The target is a bacterial polymerase beta nucleotidyltransferase domain-containing protein.

Target sequence: MPARLNSLICRLAELPYVDKIILFGSRARGDAQPRSDIDLAVFAPGATSQQWVQLVDLVQEAPTLLAIDLIWYEEAGEELKTKIRQEGKVLYDRSESGAESRKS

Starting binder: SRDERLAAILTAAVIYLIQNGSIEDLYSGMKAIKRMAKNYEESDAMYIVLQELHDALLREVRRRKAQQ

In silico complex, binder last:
């Protein structure tokens, strides 16, 4: 993924109600083309609707020309949840991410 | 060339949106630019133009939010 996506992931990870960010779809399966959209699922079980709107605004402001399809995991249907869990790749996990924790 | 004419038209449209558009209009312009970018490779001159226009719209969105 381009470095510009990493910036977005870092900004979303700073939101305390975001538990996990998952890449899914063609980019997670490894068959994406350069023009493929970025499919992101965000796990935010404690988020209010107002907090989710703030998150959507941040995604709209991502400095990338690639389209981002954003899914609120807790609001997704069961079929989509299963797909995300089975094929998704973790980009951020508050409890154990490969990304460095900001907590001292 | 045709790409140069298109770039000039897009630049004028972005300037118009910045001067006259709502925040929703600015977001719509950014989405339209992303759609157009799907037709180009990252090394294409037009892709660079589209990146610059998207950045200009984004800067204006951020400028307005910082003032309020």
């Amino acid at each position: 993924m381009p470095a510009r996506l990493n910036s977005l992931i870092c900004r979303l990870a700073e939101l305390p109600y975001v538990d996990k960010i998952i890449l899914f779809g063609s980019r997670a399966r490894g068959d994406a083309q350069p023009r493929s959209d970025i499919d992101l699922a965000v796990f935010a079980p404690g988020a209010t609707s107002q907090q989710w709107v703030q998150l959507v605004d941040l995604v709209q402001e991502a400095p990338t020309l690639l389209a981002i399809d954003l899914i609120w995991y807790e609001e997704a249907g069961e079929e989509l949840k299963t797909k995300i869990r089975q094929e998704g790749k973790v980009l951020y996990d508050r409890s154990e991410s490969g990304a460095e924790s900001r907590k001292s | 060339s045709r790409d140069e004419r298109l770039a000039a038209i897009l630049t004028a449209a972005v300037i118009y949106l910045i001067q006259n558009g709502s925040i929703e209009d600015l977001y719509s312009g950014m989405k339209a630019i992303k759609r157009m970018a799907k037709n180009y490779e990252e090394s294409d001159a037009m892709y660079i133009v589209l990146q610059e226009l998207h950045d200009a719209l984004l800067r204006e969105v951020r400028r307005r939010k910082a003032q309020q």

Every structure and binding effect described here is predicted by computation, not measured.

## Positions 58 and 65

Tell me plainly, does replacing L with K at binder position 58 and K with R at position 65 help or harm binding?

It harms predicted binding badly, so the starting design remains the baseline. In its third helix, L58 rests against target E61 and P63, and K65 forms a salt bridge with E61. The mutant has no reliable pose. Putting a charge in place of a nonpolar contact may be costly, but the two replacements cannot be separated.

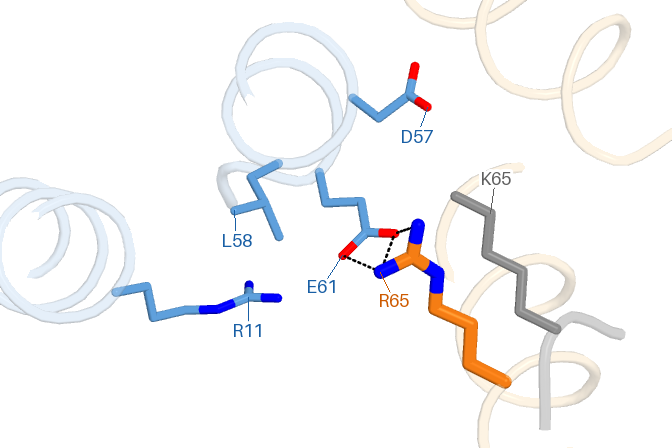
K to R at binder position 65, old side chain gray and new orange, with target R11, D57, L58 and E61 in blue. The close-ups each come from a single predicted structure, whose polar contacts are dashed; the text follows the consensus of the predictions, so the two can differ.

## Positions 34 and 47

What is the expected effect of K to V at position 34 and Y to W at position 47?

Binding is expected to improve, and both enter the baseline. In the second helix, V34 gives up lysine's hydrogen bond to the target's L66 backbone, keeps L65 and adds A67. In the third, W47 reaches target L66 as well as L65, which tyrosine already touches. Both plausibly suit this nonpolar loop.

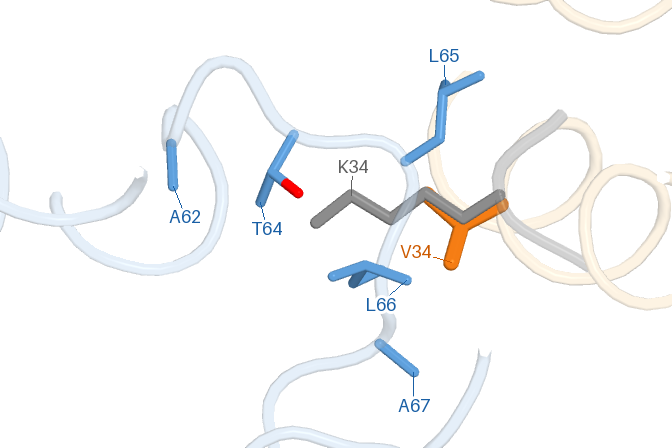
K to V at position 34, with target A62, T64, L65, L66 and A67.

## Position 41

E to K at position 41: keep or toss?

Predicted binding is about the same, so the baseline stays. E41, in a binder loop, lies against target R35 and forms a salt bridge with it, while lysine finds no lasting contact. That bridge apparently contributes little.

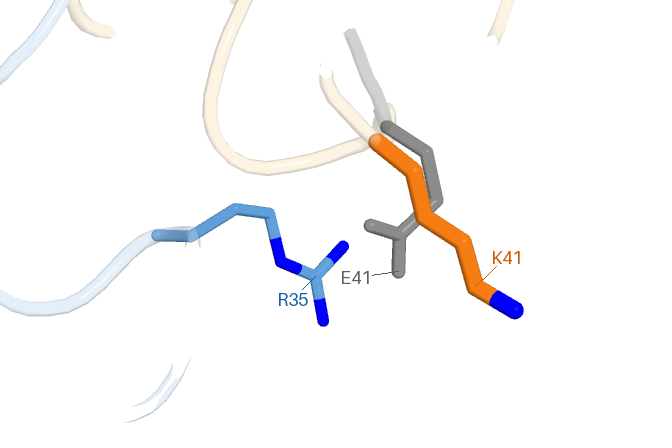
E to K at position 41, with target R35.

## Positions 22 and 27

Is the mutant with S to T at position 22 and Y to K at position 27 worse than the baseline?

No, it is predicted to bind better, and both replacements carry forward. Y27, in the second helix, lies against target Q60 and E61 and hydrogen-bonds to E61. Lysine instead forms salt bridges with D57 and E61 and a hydrogen bond to Q60, while binder K65 also gains a bridge to D57. Loop position 22 has no persistent contact either way, so charge pairing is the likelier explanation.

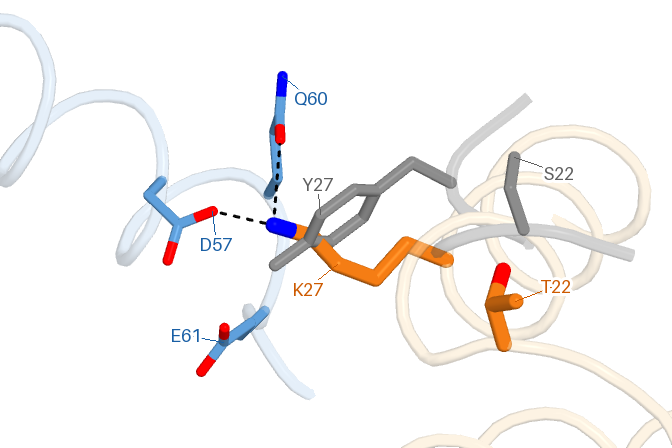
Y to K at position 27 and S to T at position 22, with target D57, Q60 and E61.

## Positions 34 and 40

Where does V to Y at position 34, with Y to Q at position 40, land relative to the baseline?

Far below it in predicted binding, and no dependable pose emerges. In the baseline, V34 fits against target L65 and A67, while loop residue Y40 only grazes R35. Tyrosine may be too bulky for the valine's place, though the other replacement could contribute.

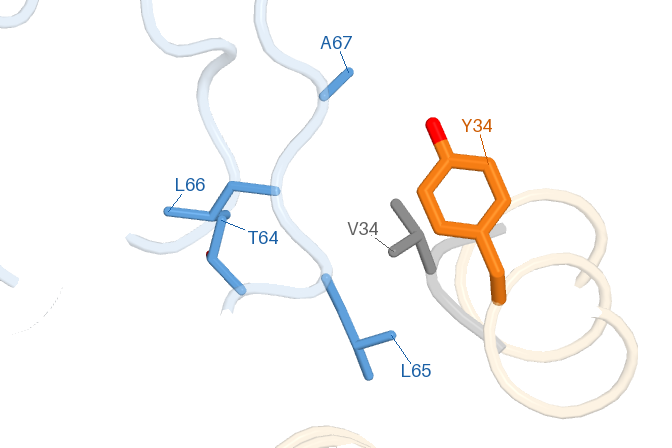
V to Y at position 34, with target T64, L65, L66 and A67.

## Positions 30 and 40

How do M to Y at position 30 and Y to D at position 40 affect the favourability of binding?

It is predicted to go down, so neither stays. M30, in the second helix, skims target Q60, E61 and A62, and tyrosine settles against E61. D40 loses the light touch on target R35. Binder K31 gains a hydrogen bond to Q60, and E42 and D44 engage R35, but K27 loses its bonds to D57, Q60 and E61. That loss may outweigh the gains.

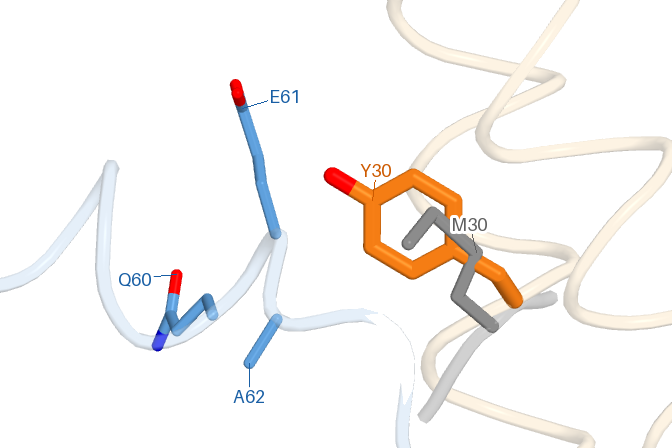
M to Y at position 30, with target Q60, E61 and A62.

## Position 50

Plainly, does L to T at position 50 help or harm?

It harms predicted binding severely and is dropped. Either side chain, in the third helix, only brushes target L65, and binder K27 loses its hydrogen bond to Q60. These contacts do not explain so large a fall. Perhaps leucine supports the binder's fold better than the smaller, polar threonine.

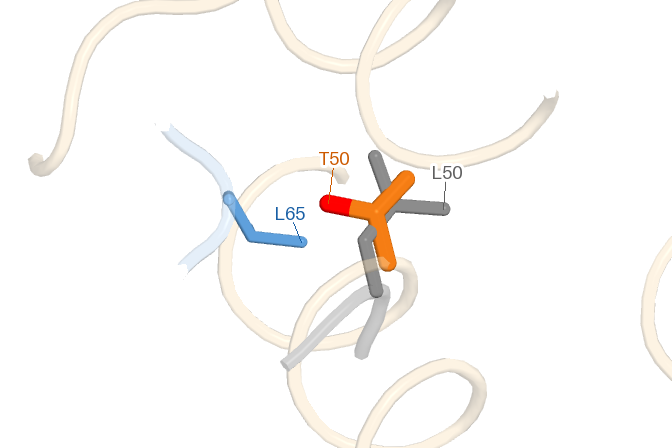
L to T at position 50, with target L65.

## Positions 34 and 38

Briefly, what should I expect from V to L at position 34 and K to D at position 38?

Expect weaker binding, so the baseline stands. L34 keeps target L65 but loses A67. At position 38, also in the second helix, a salt bridge to target R35 replaces a backbone hydrogen bond to it. Binder K27 loses its bond to Q60, and H54 its contact with P63. Compact valine may fit better, though neither replacement is tested alone.

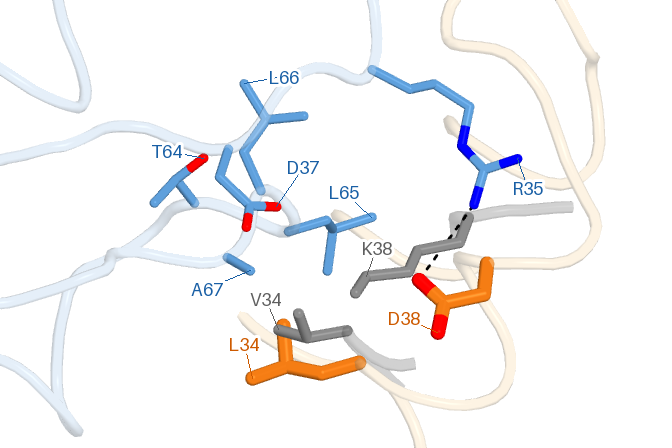
V to L at position 34 and K to D at position 38, with target R35, D37, T64, L65, L66 and A67.

## Position 44

D to E at position 44: keep or toss?

Keep, because predicted binding improves, making this the baseline. D44, early in the third helix, has no regular partner, whereas glutamate forms a salt bridge with target R35, probably thanks to its longer reach. Binder W47 and the E41 backbone also engage R35, and L50 closes against L65. Hydrogen bonds from K27 to Q60 and from the K38 backbone to R35 are lost.

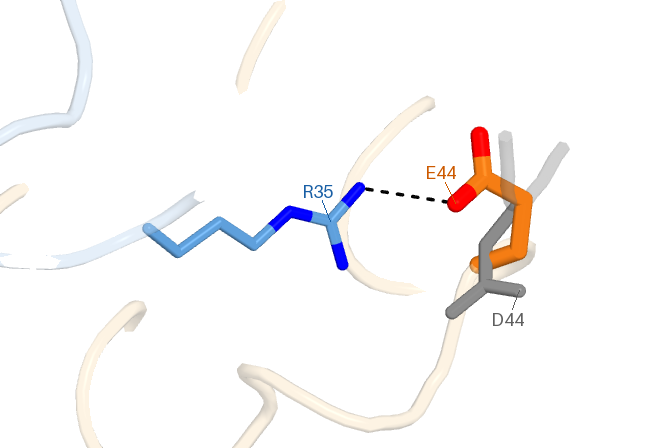
D to E at position 44, with target R35.

## Position 19

Is Q to R at position 19 worse than the baseline?

No, predicted binding is comparable, and the baseline is unchanged. Neither side chain makes lasting contact with the target from this spot in the first helix, so the added charge seems to have nothing to act on.

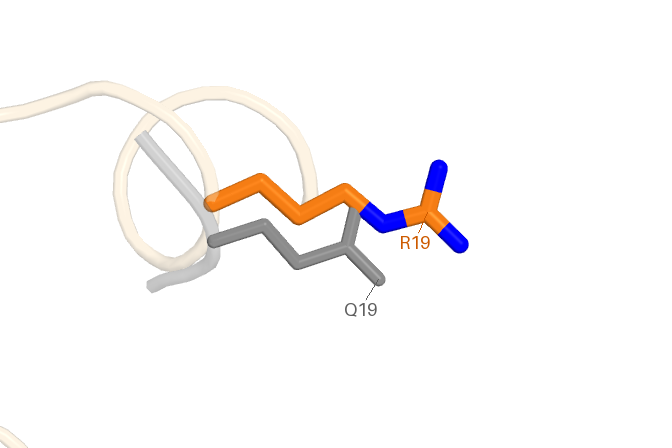
Q to R at position 19, with no target residue near enough to draw.

## Positions 8, 42 and 43

Where does the mutant with A to R at position 8, E to L at position 42 and S to G at position 43 land?

On par with the baseline in predicted binding, and it is not adopted. Position 8, in the first helix, stays out of contact, and loop position 43 still just grazes target R35. Position 42 goes from a light touch to a backbone hydrogen bond with R35, while binder E41 loses its own bond and contact there. It looks like an even trade.

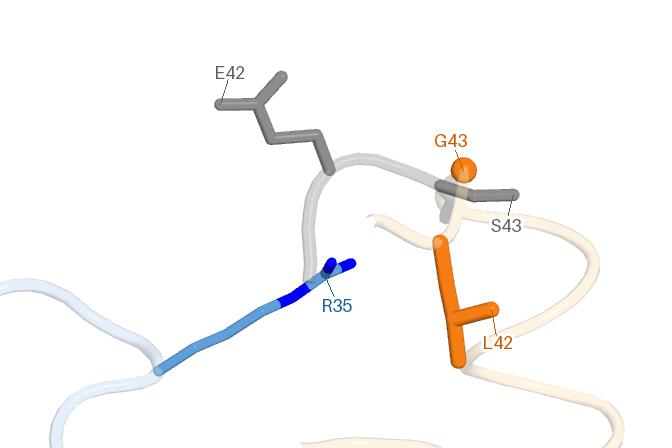
E to L at position 42 and S to G at position 43, with target R35 and the old binder overlaid on the new pose.

## Position 51

How does Q to L at position 51 affect the favourability of binding?

It is predicted to be essentially unaffected, so glutamine stays. Q51, in the third helix, touches target R4 and L65, while leucine touches only L65. A more nonpolar contact may offset the loss of R4.

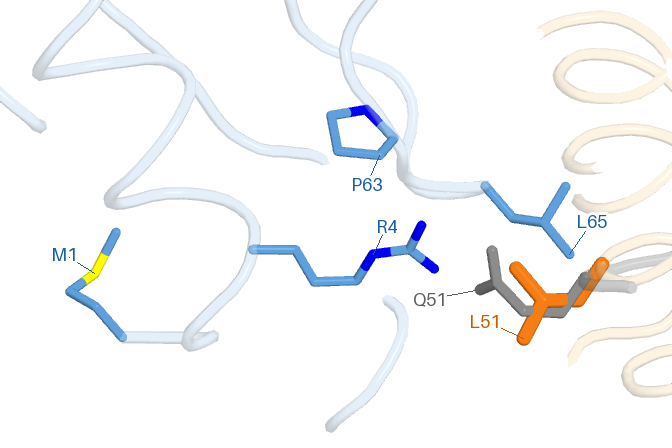
Q to L at position 51, with target M1, R4, P63 and L65.

## Positions 43 and 51

Tell me plainly, does S to G at position 43 with Q to L at position 51 help or harm?

It harms predicted binding, and the pair is discarded. L51 again keeps target L65 and loses R4. G43 slips away from target R35, and binder E41, E44 and W47 lose interactions with that arginine. Flexible glycine may loosen the loop, but each replacement has appeared in a neutral mutant, so any effect seems to depend on context.

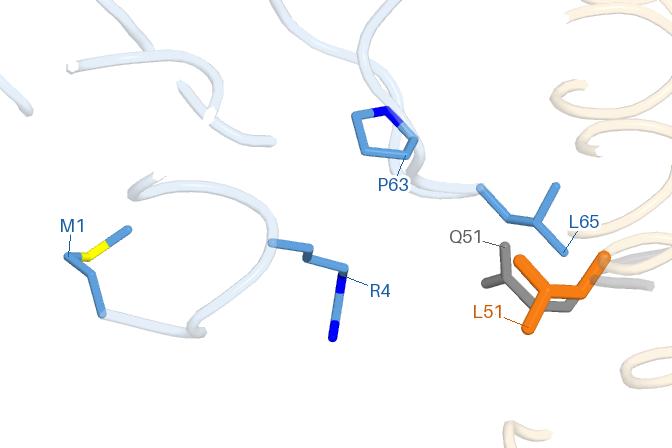
Q to L at position 51 in the double mutant, with target M1, R4, P63 and L65.

## Position 51 again

What is the expected effect of Q to R at position 51?

Binding is expected to diminish, so the baseline holds. Arginine still touches target L65 but brings a positive charge close to R4, and binder R62 loses a hydrogen bond to the target's E61 backbone. Repulsion would explain why arginine fares worse than uncharged glutamine or leucine.

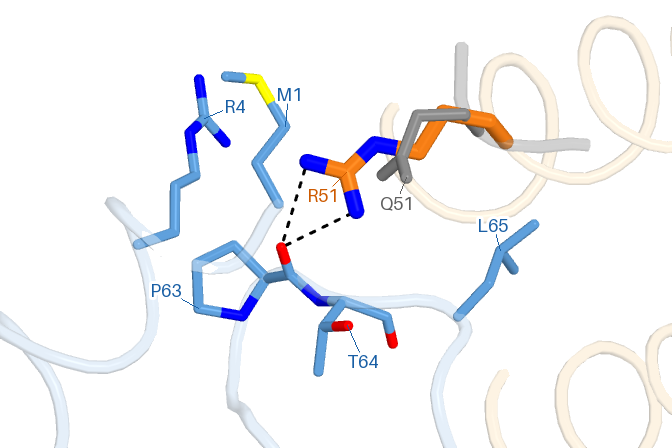
Q to R at position 51, with target M1, R4, P63, T64 and L65.

## Positions 43 and 54

S to D at position 43 and H to T at position 54: keep or toss?

Toss, as predicted binding worsens sharply. H54, in the third helix, lies against target P63 and L65, whereas threonine only skims L65. Binder R62 also loses its bond to the E61 backbone. Position 43 remains in faint contact with target R35, so losing the ring is the likelier cause, though it is not isolated.

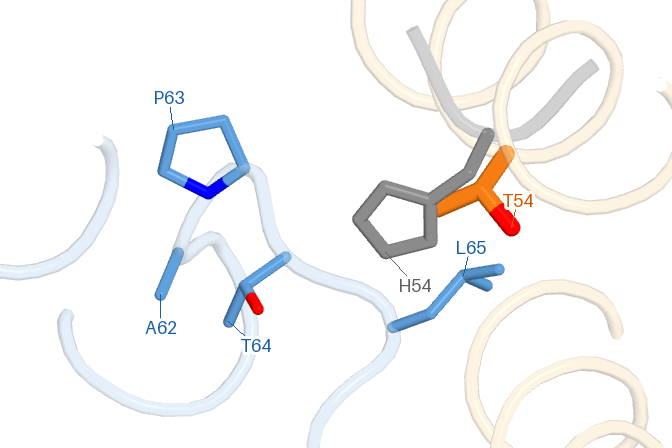
H to T at position 54, with target A62, P63, T64 and L65.

## Position 27

Is K to Y at position 27 worse than the baseline?

Yes, it is predicted to bind worse, and lysine stays. Tyrosine restores its contacts with target Q60 and E61, and binder K31 gains a hydrogen bond to Q60. Gone are lysine's salt bridges with D57 and E61 and its bond to the D57 backbone. This lone reversal supports the idea that the acidic patch prefers a positive partner.

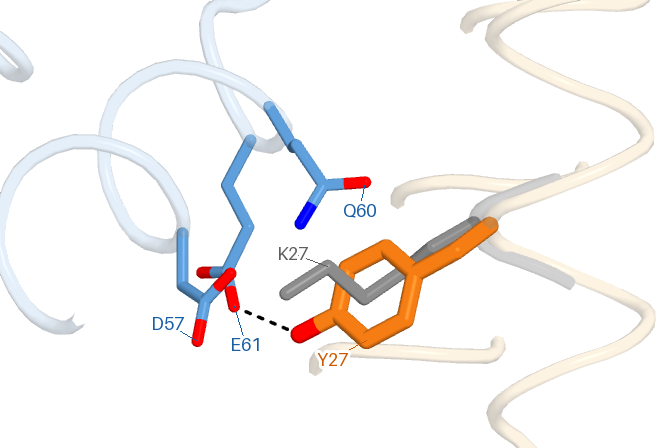
K to Y at position 27, with target D57, Q60 and E61.

## Positions 47 and 51

Where does W to Y at position 47, with Q to L at position 51, land?

Below the baseline in predicted binding, so neither is kept. Y47 holds target R35 and L65 but misses L66, and L51 loses R4. Binder E41 loses contact with R35, L50 with L65, and D55 its salt bridge with R4. Since L51 alone is neutral, losing tryptophan's broader ring probably matters more.

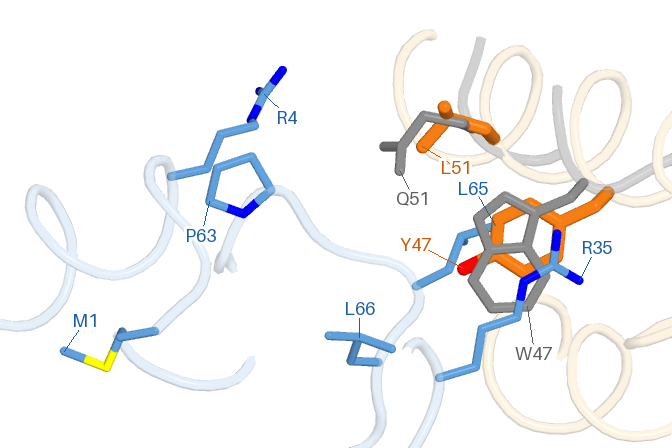
W to Y at position 47 and Q to L at position 51, with target M1, R4, R35, P63, L65 and L66.

## Positions 31, 33 and 42

How do K to N at position 31, I to L at position 33 and E to L at position 42 affect the favourability of binding?

It is predicted to go up, and all three are kept. In the second helix, N31 loses a faint contact with target Q60, and L33 grazes L65 as isoleucine does. L42 takes over the backbone hydrogen bond to target R35 as E41 lets go. Binder Q51 gains a hydrogen bond to the L65 backbone, which may help, but no single replacement can be credited.

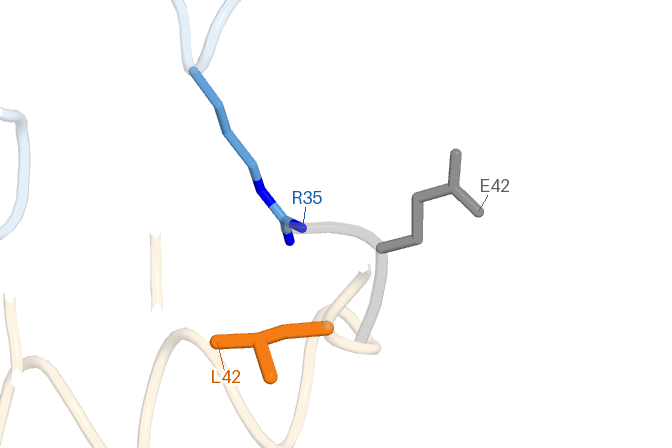
E to L at position 42, with target R35.

## The design and its target

Which design is best overall?

This last mutant, which is predicted to bind far better than the start and has a confidently modelled interface. It carries T22, K27, N31, L33, V34, L42, E44 and W47.

Final binder: SRDERLAAILTAAVIYLIQNGTIEDLKSGMNALVRMAKNYELSEAMWIVLQELHDALLREVRRRKAQQ

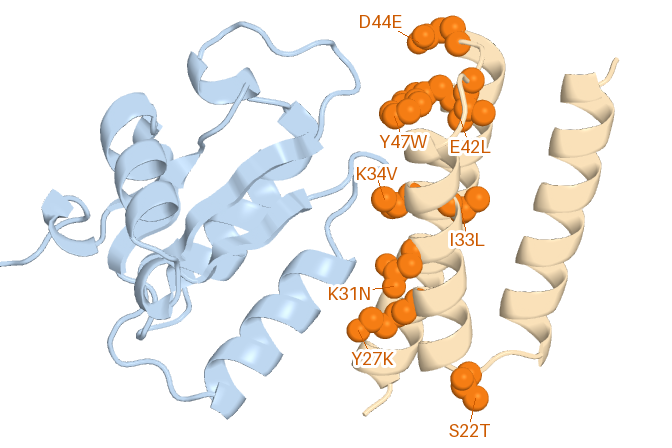
The final complex, target pale blue and binder pale orange, with side chains that differ from the start as orange spheres.

What does this target want from a binder?

The predictions favor nonpolar cover for the target loop from P63 to A67, centred on L65. Binder V34, A37, W47, L50, H54 and L58 supply it, with a compact side chain preferred at 34, a broad ring at 47 and leucine at 50. Binder Q51 and H54 add hydrogen bonds to the loop's backbone.

Around that patch, they favor complementary charges: binder K27 and K65 for target D57 and E61, and E44 for R35. The final model also pairs binder K38 with target D37, and D55 with R4.

They disfavor arginine at binder position 51, tyrosine at 27 and threonine at 50. Larger residues at 34, threonine at 54 and lysine at 58 also look risky, though each is seen only alongside another replacement.